The target is the arsenite efflux transporter metallochaperone ArsD, from an unclassified Clostridium.

Target sequence: MISVEIFETVTCCSGGLDKELLRVSSAINNLKQEGIAITRHNLSKDPQAFIDNKIINEYIQANGIEDLPITIVNDKIVKLDQYPTLSDFSEWFEITIDASSEESSGEGCSCGCK

Starting minibinder: SRQRRLINLLLLLAQYMTQIMSEHASPSVARRARRILRRIERARSVREFIRLNRELLSLFERAMGGRGSEVTPDVISNTRAAIRRLEAQ

Predicted complex (target, then binder):
């Protein structure tokens, strides 16, 4: 069983590189529909998760928070300062994701930013 | 221990407040935030640690209040709550 956790500072309404974040969020939603759960922890909303996860807590104590977002797969850090790509998800879950790009039709965030 | 977890939580939030100010506030505010953070990291008593975290929170509220990103209210709320919980220890 593959466990994927993303520790991040960006909310769904943060802006910036919206296109890539929307693409990642869409991929996570699609995986959820197939029964594959990826856990996201936002520092502003859920700082306790950063303390409770020993691997992240130890990393941040040694290195600070400059390398967020950080992805942990099966208790090992595999991504620093970047989100997973669609290829990463394909490799980790041994599934085929359409590399021709899924256009984000979900229209993403409903939290009222912008 | 509960106290140790609260100290770690406040250290995490202090780092985040300093990062936000470094990215979005004036250079002088960012330098002041980093100075306070270094003092928090070196605090020798819980009383000093709390005082310094309050100082950093006050700076953050003044520099980022009402204009910041959507994360600012959450960071303020979590920091304030963690300070209160540590004081009650």
């Amino acid at each position: 069983m593959i466990s994927v956790e993303i520790f991040e500072t960006v909310t769904c309404c943060s802006g910036g590189l919206d296109k890539e974040l929307l693409r990642v969020s869409s991929a996570i939603n699609n995986l959820k529909q197939e029964g594959i759960a990826i856990t996201r922890h936002n520092l502003s909303k859920d700082p306790q998760a950063f303390i409770d996860n020993k691997i992240i807590n130890e990393y941040i104590q040694a290195n600070g928070i400059e390398d967020l977002p950080i992805t942990i797969v099966n208790d090992k850090i595999v991504k620093l300062d970047q989100y997973p790509t669609l290829s990463d998800f394909s490799e980790w879950f041994e599934i085929t994701i359409d590399a021709s790009s899924e256009e984000s039709s979900g229209e993403g965030c409903s939290c009222g930013c912008k | 221990s509960r106290q140790r977890r609260l100290i770690n939580l406040l250290l995490l939030l202090a780092q985040y407040m300093t990062q936000i100010m470094s990215e979005h506030a004036s250079p002088s505010v960012a330098r002041r935030a980093r100075r306070i953070l270094r003092r928090i990291e070196r605090a020798r008593s819980v009383r000093e640690f709390i005082r310094l975290n309050r100082e950093l929170l006050s700076l953050f509220e003044r520099a980022m209040g009402g204009r910041g990103s959507e994360v600012t209210p959450d960071v303020i709320s979590n920091t304030r709550a963690a300070i209160r919980r540590l004081e009650a220890q």

All the structures and binding outcomes here are computed predictions about the interface, not measurements.

## Mutant 1: two loop positions

Is the binder with S45->T and G68->K stronger than the starting design? No, it is predicted to be about equivalent. Binder position 45 makes no lasting contact either way, and the new lysine only grazes the target's K114. The starting sequence remains the working design.

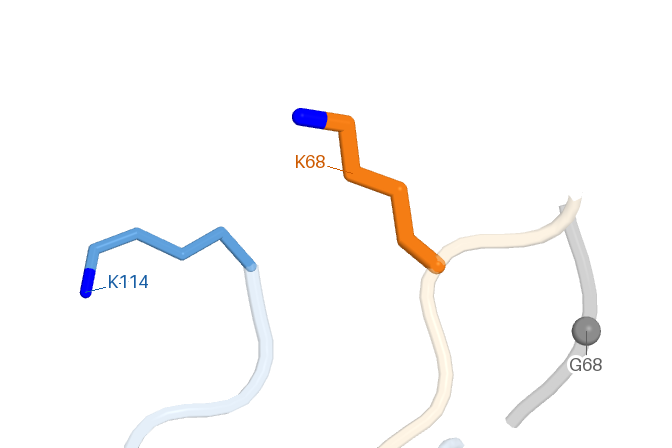
G68->K near the target's K114, with the old side chain in gray, the new one in orange and the target in blue. Each close-up shows one of several predicted models, with close polar atoms joined by dashes; the discussion ignores those that don't recur across predictions.

## Mutant 2: neighbors in helix 4

Do E70->P and V71->T improve the fit to the target? No, predicted binding worsens. The binder's P70 trades glancing contacts with target C111 and C113 for contact with C13, while its T71 still meets target T11 and S44. These contacts don't explain the decline.

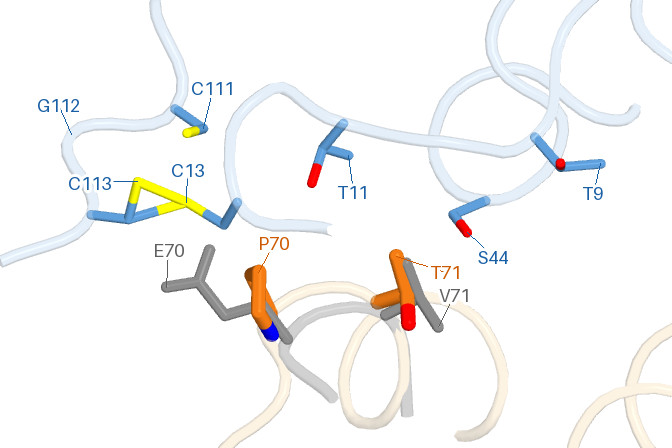
V71->T and E70->P beside target T11, C13, S44, C111 and C113.

## Mutant 3: the salt bridges

Are R5->L and D74->Y bad news for binding? Yes, the prediction is far worse. The binder's R5, in helix 1, pairs with target D52, and its D74, in helix 4, with target K45. The mutant removes both charges and cannot be placed reliably on ArsD, so its new contacts are unknown.

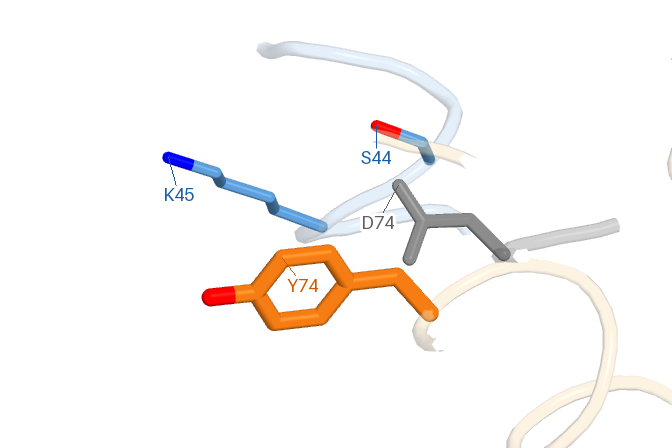
D74->Y with target S44 and K45.

## Mutant 4: positions 5 and 16

Do R5->M and Y16->V make a stronger binder than the working design? No, it is predicted to be much weaker. In helix 1, the binder's Y16 lies against target T9, L43, S44 and I65 and hydrogen bonds to the T9 backbone. Valine reaches only L43. That loss probably matters, though methionine also gives up the salt bridge to target D52.

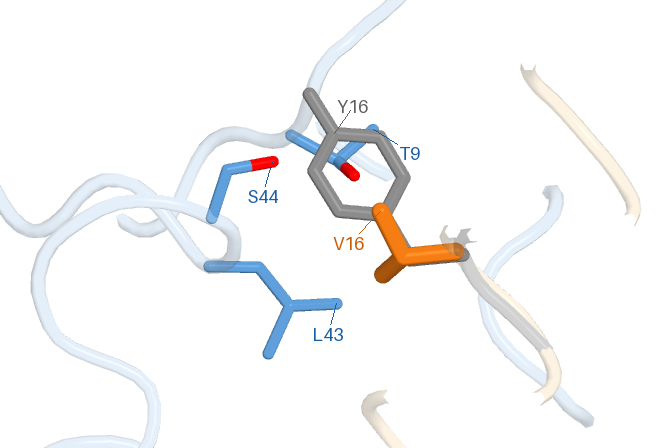
Y16->V facing target T9, L43 and S44.

## Mutant 5: rings in helix 1

Do L13->F and Y16->H improve complementarity? No, modelled binding falls sharply. Phenylalanine keeps leucine's contact with target P47, but histidine loses tyrosine's contact with target S44 and its bond to the T9 backbone. The binder's L12 and N78 also leave target P47, suggesting that the new rings together unsettle both contacting helices.

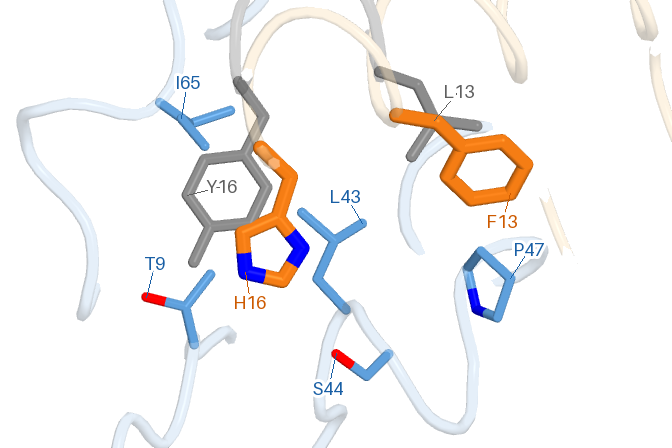
Y16->H and L13->F among target T9, L43, S44, P47 and I65.

## Mutant 6: three amides and a valine

Is combining N8->T, Q15->I, Q19->M and V75->L bad news? Yes, predicted binding is far poorer. The replacements in helix 1 keep their target partners, I51 and I65, but the binder's L75 hardly reaches target S44. Elsewhere in the binder, L12 loses target P47 and I51, and Y16 loses its hydrogen bond. No single change can be blamed.

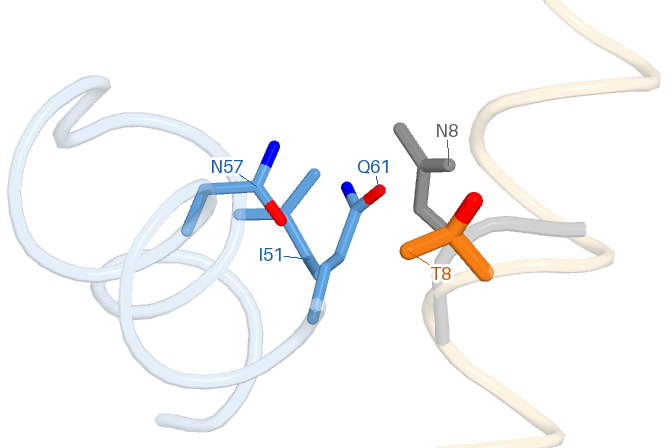
N8->T near target I51, N57 and Q61.

## Mutant 7: positions 5 and 15

Is the mutant with R5->E and Q15->L a stronger binder? Yes, it is predicted to be stronger, and it becomes the working design. Glutamate gives up the salt bridge and sits near the like-charged target D52, but it hydrogen bonds to target Q48 and rests against I51. Leucine keeps glutamine's contact with target I65, plausibly a better match for that hydrophobic side chain. Either change, or both, could supply the gain.

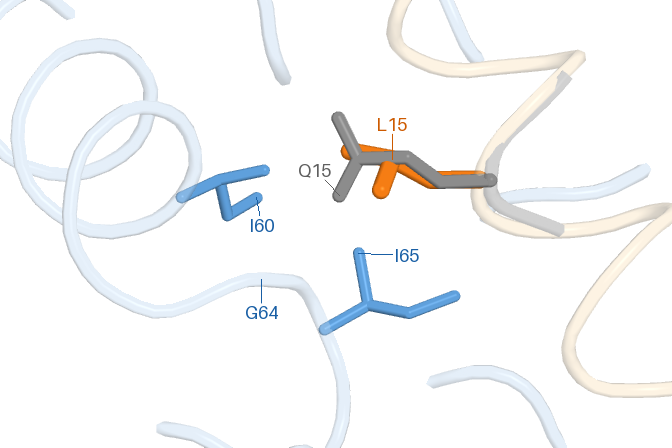
Q15->L beside target I60, G64 and I65.

## Mutant 8: a proline and smaller side chains

Do L13->P, E70->S, V71->A and D74->G improve the interface? No, computed binding is far worse, and no dependable bound arrangement emerges. The changes replace side chains that meet target P47, S44 and K45. Proline and glycine also tend to destabilize helices, so the binder's own structure may suffer.

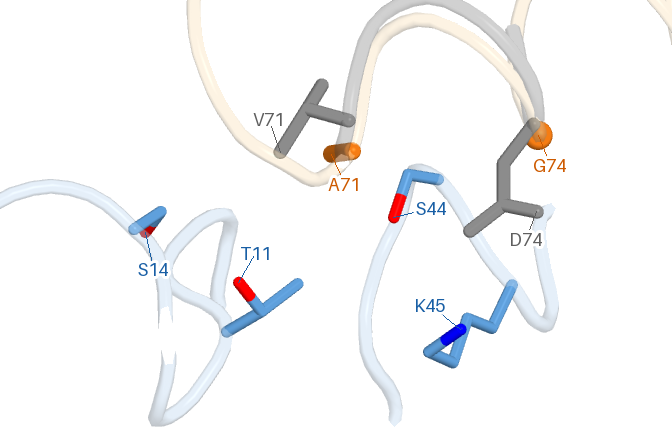
V71->A and D74->G, overlaid on the working design's pose, with target T11, S14, S44 and K45.

## Mutant 9: along helix 1

Do E5->D, L12->F, L15->I and Q19->R spell trouble? Yes, predicted binding drops steeply. The binder's L12 nestles among target L43, P47, F50 and I60. Phenylalanine leaves L43 and P47 and reaches toward I51, N57 and Q61, perhaps because it is too bulky for the original spot. Aspartate loses the bond to target Q48. Isoleucine still meets target I65, and arginine gains a hydrogen bond to its backbone without rescuing the combination.

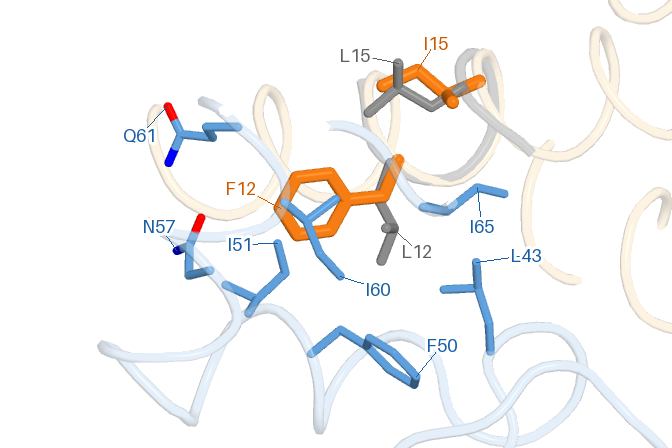
L12->F and L15->I with target L43, F50, I51, N57, I60, Q61 and I65.

## Mutant 10: two glutamates and two leucines

Do E5->V, L9->D, L12->A and E70->N give a stronger binder? No, it is predicted to be far weaker, with no trustworthy placement on the target. The binder's L9 and L12 cover the hydrophobic patch around target P47, F50 and I51. Aspartate would be costly to bury there and alanine would leave a gap, both likely contributors.

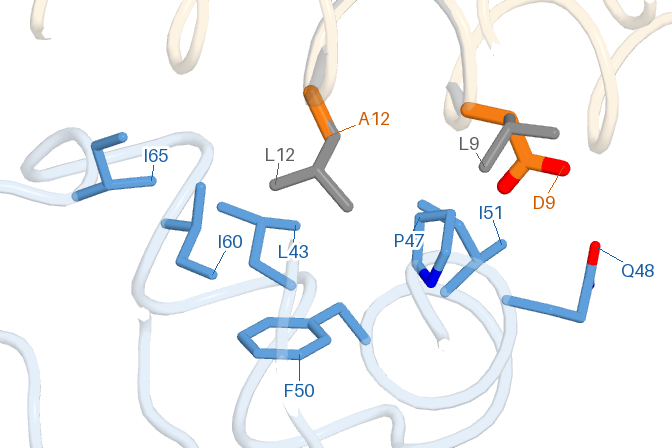
L12->A and L9->D, overlaid on the working design's pose, near target L43, P47, F50, I51 and I60.

## Mutant 11: positions 16 and 74

Do Y16->E and D74->N suit the target better? No, modelled binding worsens greatly. Glutamate keeps target L43 and hydrogen bonds to S44, but abandons T9 and I65. Asparagine loses the salt bridge to target K45, and the binder's L13, V75 and N78 lose contacts too. A flexible, charged side chain seems a poor substitute for tyrosine's broad ring.

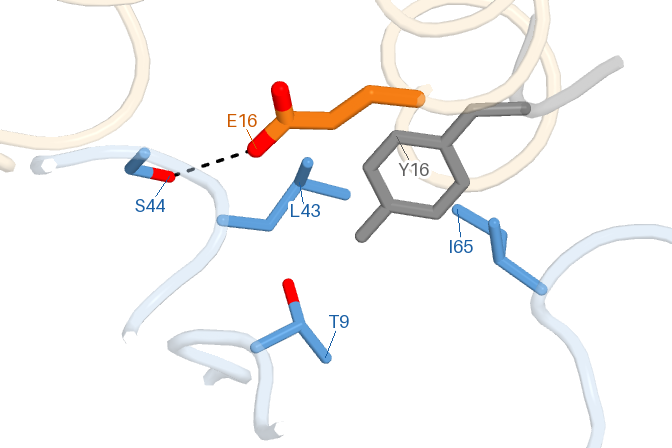
Y16->E facing target T9, L43, S44 and I65.

## Mutant 12: helices 2 and 4

Are E41->R and V71->L bad news for the binder? Yes, it is expected to bind less well. Arginine, in helix 2, only brushes target Q61, and leucine meets target S44 as valine does. The binder's Y16 even gains a hydrogen bond to that serine, so the contacts leave the decline unexplained.

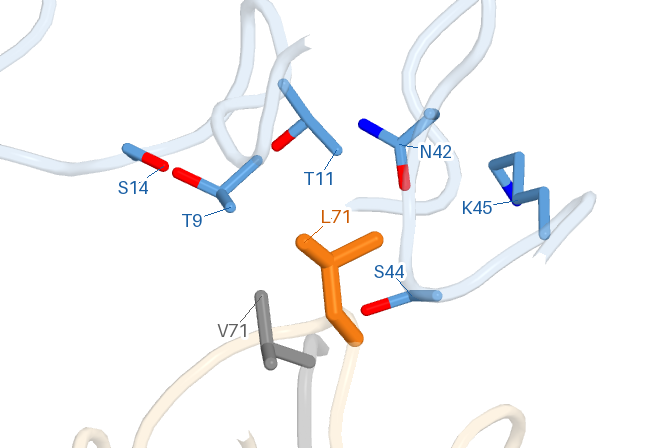
V71->L near target T9, T11, S14, N42, S44 and K45.

## Mutant 13: positions 11 and 20

Is the mutant with L11->N and I20->L stronger than the working design? Yes, predicted binding improves, and both changes carry forward. Neither helix 1 position has a lasting target contact before or after. The effect may be indirect, through how the helix sits, but the contacts offer no explanation.

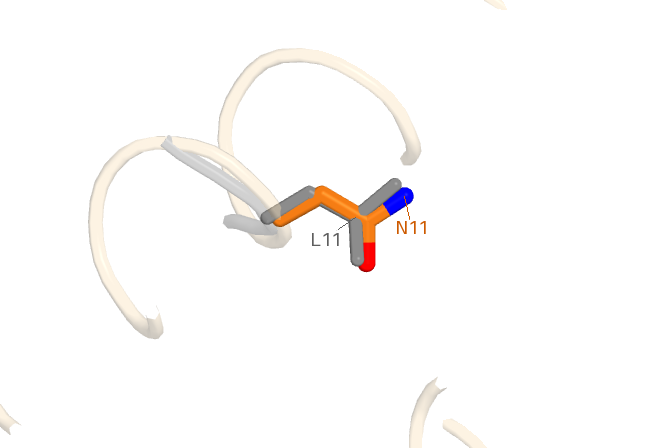
L11->N, with no target residue close enough to draw.

## Mutant 14: rearranging charges

Do E5->R, Y16->E, Q19->R and D74->N improve complementarity? No, computed binding is much worse. The binder's R5 regains its salt bridge to target D52, its R19 meets target T9 and I65, and its E70 takes over the pairing with target K45. However, glutamate again covers less than tyrosine, the binder shifts, and its L12 leaves target L43 and P47. The salt bridges apparently cannot offset that lost packing.

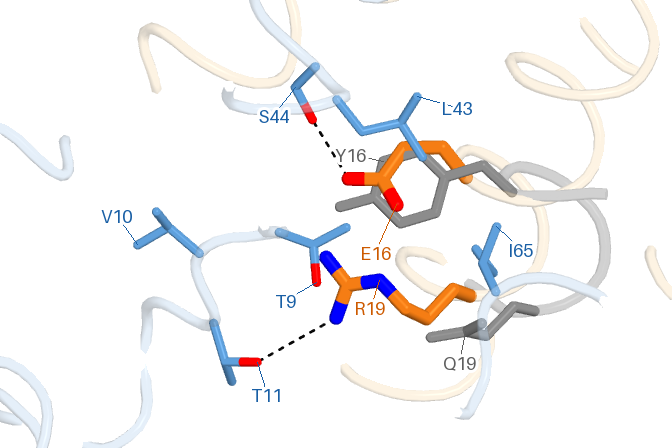
Y16->E and Q19->R with target T9, V10, T11, L43, S44 and I65.

## Mutant 15: similar side chains

Do E5->D, L9->I, L15->I and V71->I hurt binding? Yes, the predicted loss is large. Aspartate drops the hydrogen bond to target Q48. The binder's I9 trades target I51 for Q48, its I71 trades target S44 for V10, and its I15 stays on target I65. Each change preserves charge or hydrophobicity, which suggests that length and branching matter here.

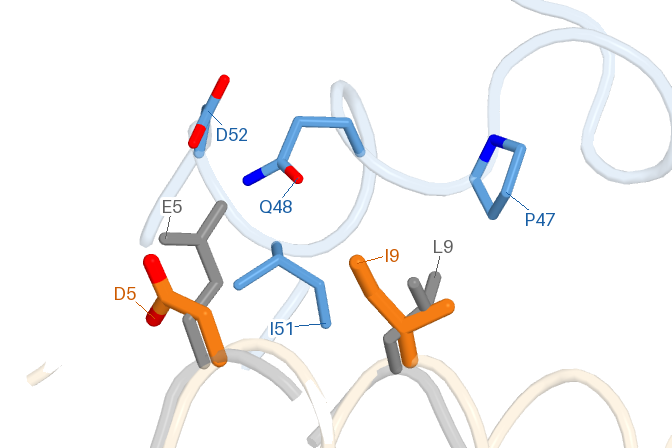
L9->I and E5->D beside target P47, Q48, I51 and D52.

## Mutant 16: polar replacements

Do Q19->R, G68->K, D74->N and N78->H make a stronger binder? Yes, the prediction is stronger, and this becomes the working design. Arginine keeps the contact with target I65 and adds a hydrogen bond to its backbone. Histidine preserves the bond to the target's S44 backbone and the contact with P47. The binder's N74 stays against target S44, its E70 now pairs with target K45, and its K68 makes no lasting contact. The added hydrogen bond may help, though no mutant isolates it.

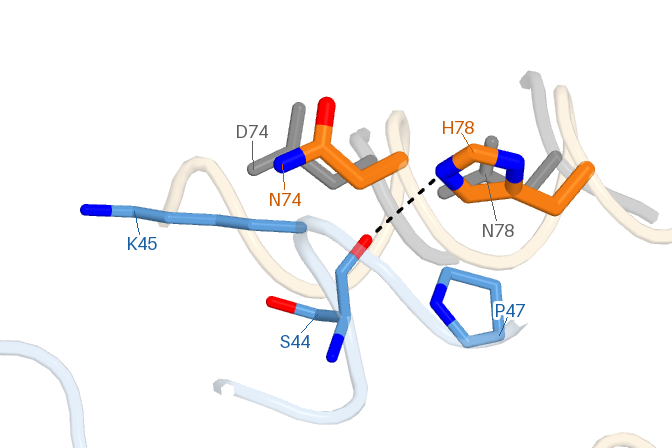
N78->H and D74->N with target S44, K45 and P47.

## Mutant 17: positions 9 and 74

Do L9->A and N74->I improve the fit? No, predicted binding is far weaker, and the binder's position becomes uncertain. Alanine is probably too short to cover target P47 and I51 as leucine does, while isoleucine puts a hydrophobic group where asparagine meets the polar target S44. Either could contribute.

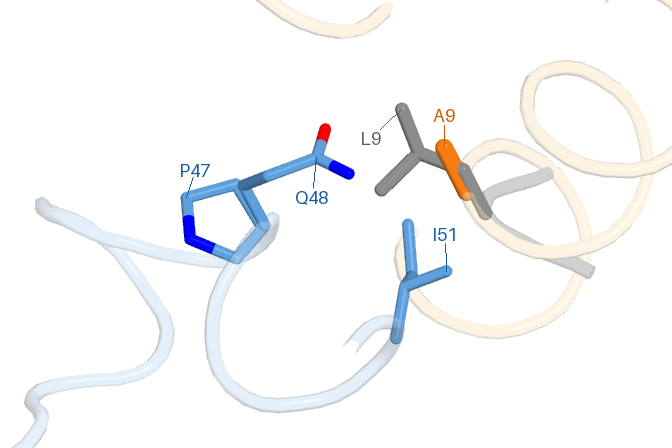
L9->A near target P47, Q48 and I51.

## Mutant 18: charges and leucines

Are L12->K, L13->M, R19->D and E70->L bad news? Yes, the prediction is far worse, with no reliable bound structure. Lysine would bring charge into the hydrophobic patch around target F50, aspartate cannot donate arginine's hydrogen bond to target I65, and leucine cannot pair with target K45. All are plausible causes, while methionine's effect beside target P47 is unknown.

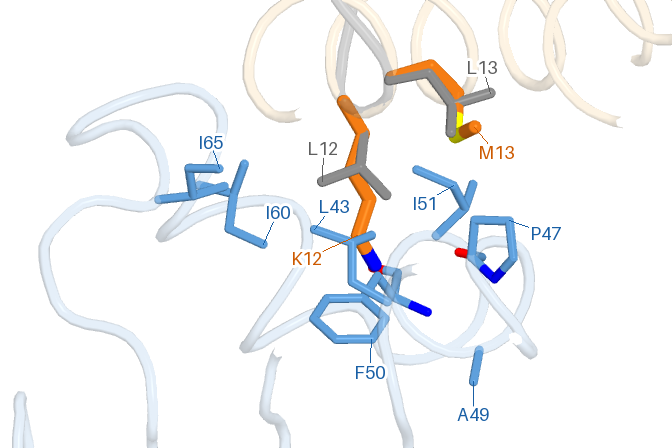
L12->K and L13->M, overlaid on the working design's pose, among target L43, P47, F50, I51 and I60.

## What ArsD wants from a binder

The best design is mutant 16, predicted to bind far better than the start. It carries R5->E, L11->N, Q15->L, Q19->R, I20->L, G68->K, D74->N and N78->H.

Final sequence: SRQRELINLLNLLALYMTRLMSEHASPSVARRARRILRRIERARSVREFIRLNRELLSLFERAMGGRKSEVTPNVISHTRAAIRRLEAQ

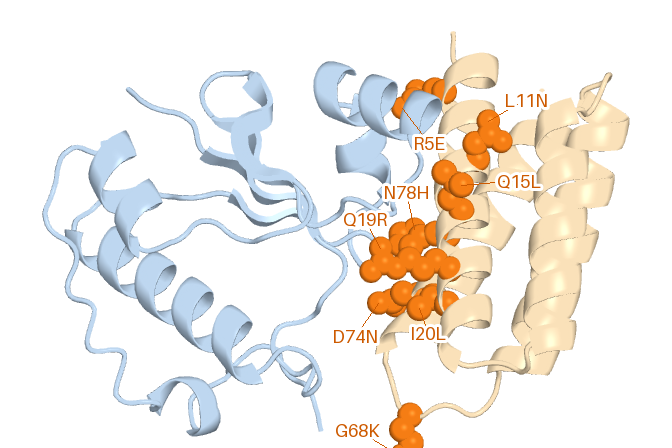
The final complex, with the target in pale blue, the binder in pale orange and the side chains that differ from the start as orange spheres.

The predictions favor a leucine-rich face on helix 1. The binder's L12 sits at its center among target L43, P47, F50, I51 and I60, while its L9 and L13 help cover target P47. Position 16 favors tyrosine, whose ring spans target T9, L43, S44 and I65, even though its hydrogen bond is absent from the final design. Around target I65, the favored combination is a hydrophobic leucine at binder position 15 and a hydrogen-bonding arginine at 19.

Helix 4 covers target S44 and its neighbors. Here the predictions favor compact valines at binder positions 71 and 75, a polar residue at 74 and a hydrogen bond donor at 78. The original salt bridges appear replaceable: the binder's E5 bonds to target Q48 instead, and its E70 pairs with target K45.

The changes all come in groups, so individual effects remain inferences. Still, every mutant that alters the binder's L9, L12, L13 or Y16 is predicted to be far worse. The predictions favor keeping those side chains as they are, and avoiding charge, proline, or a different size or shape at those positions.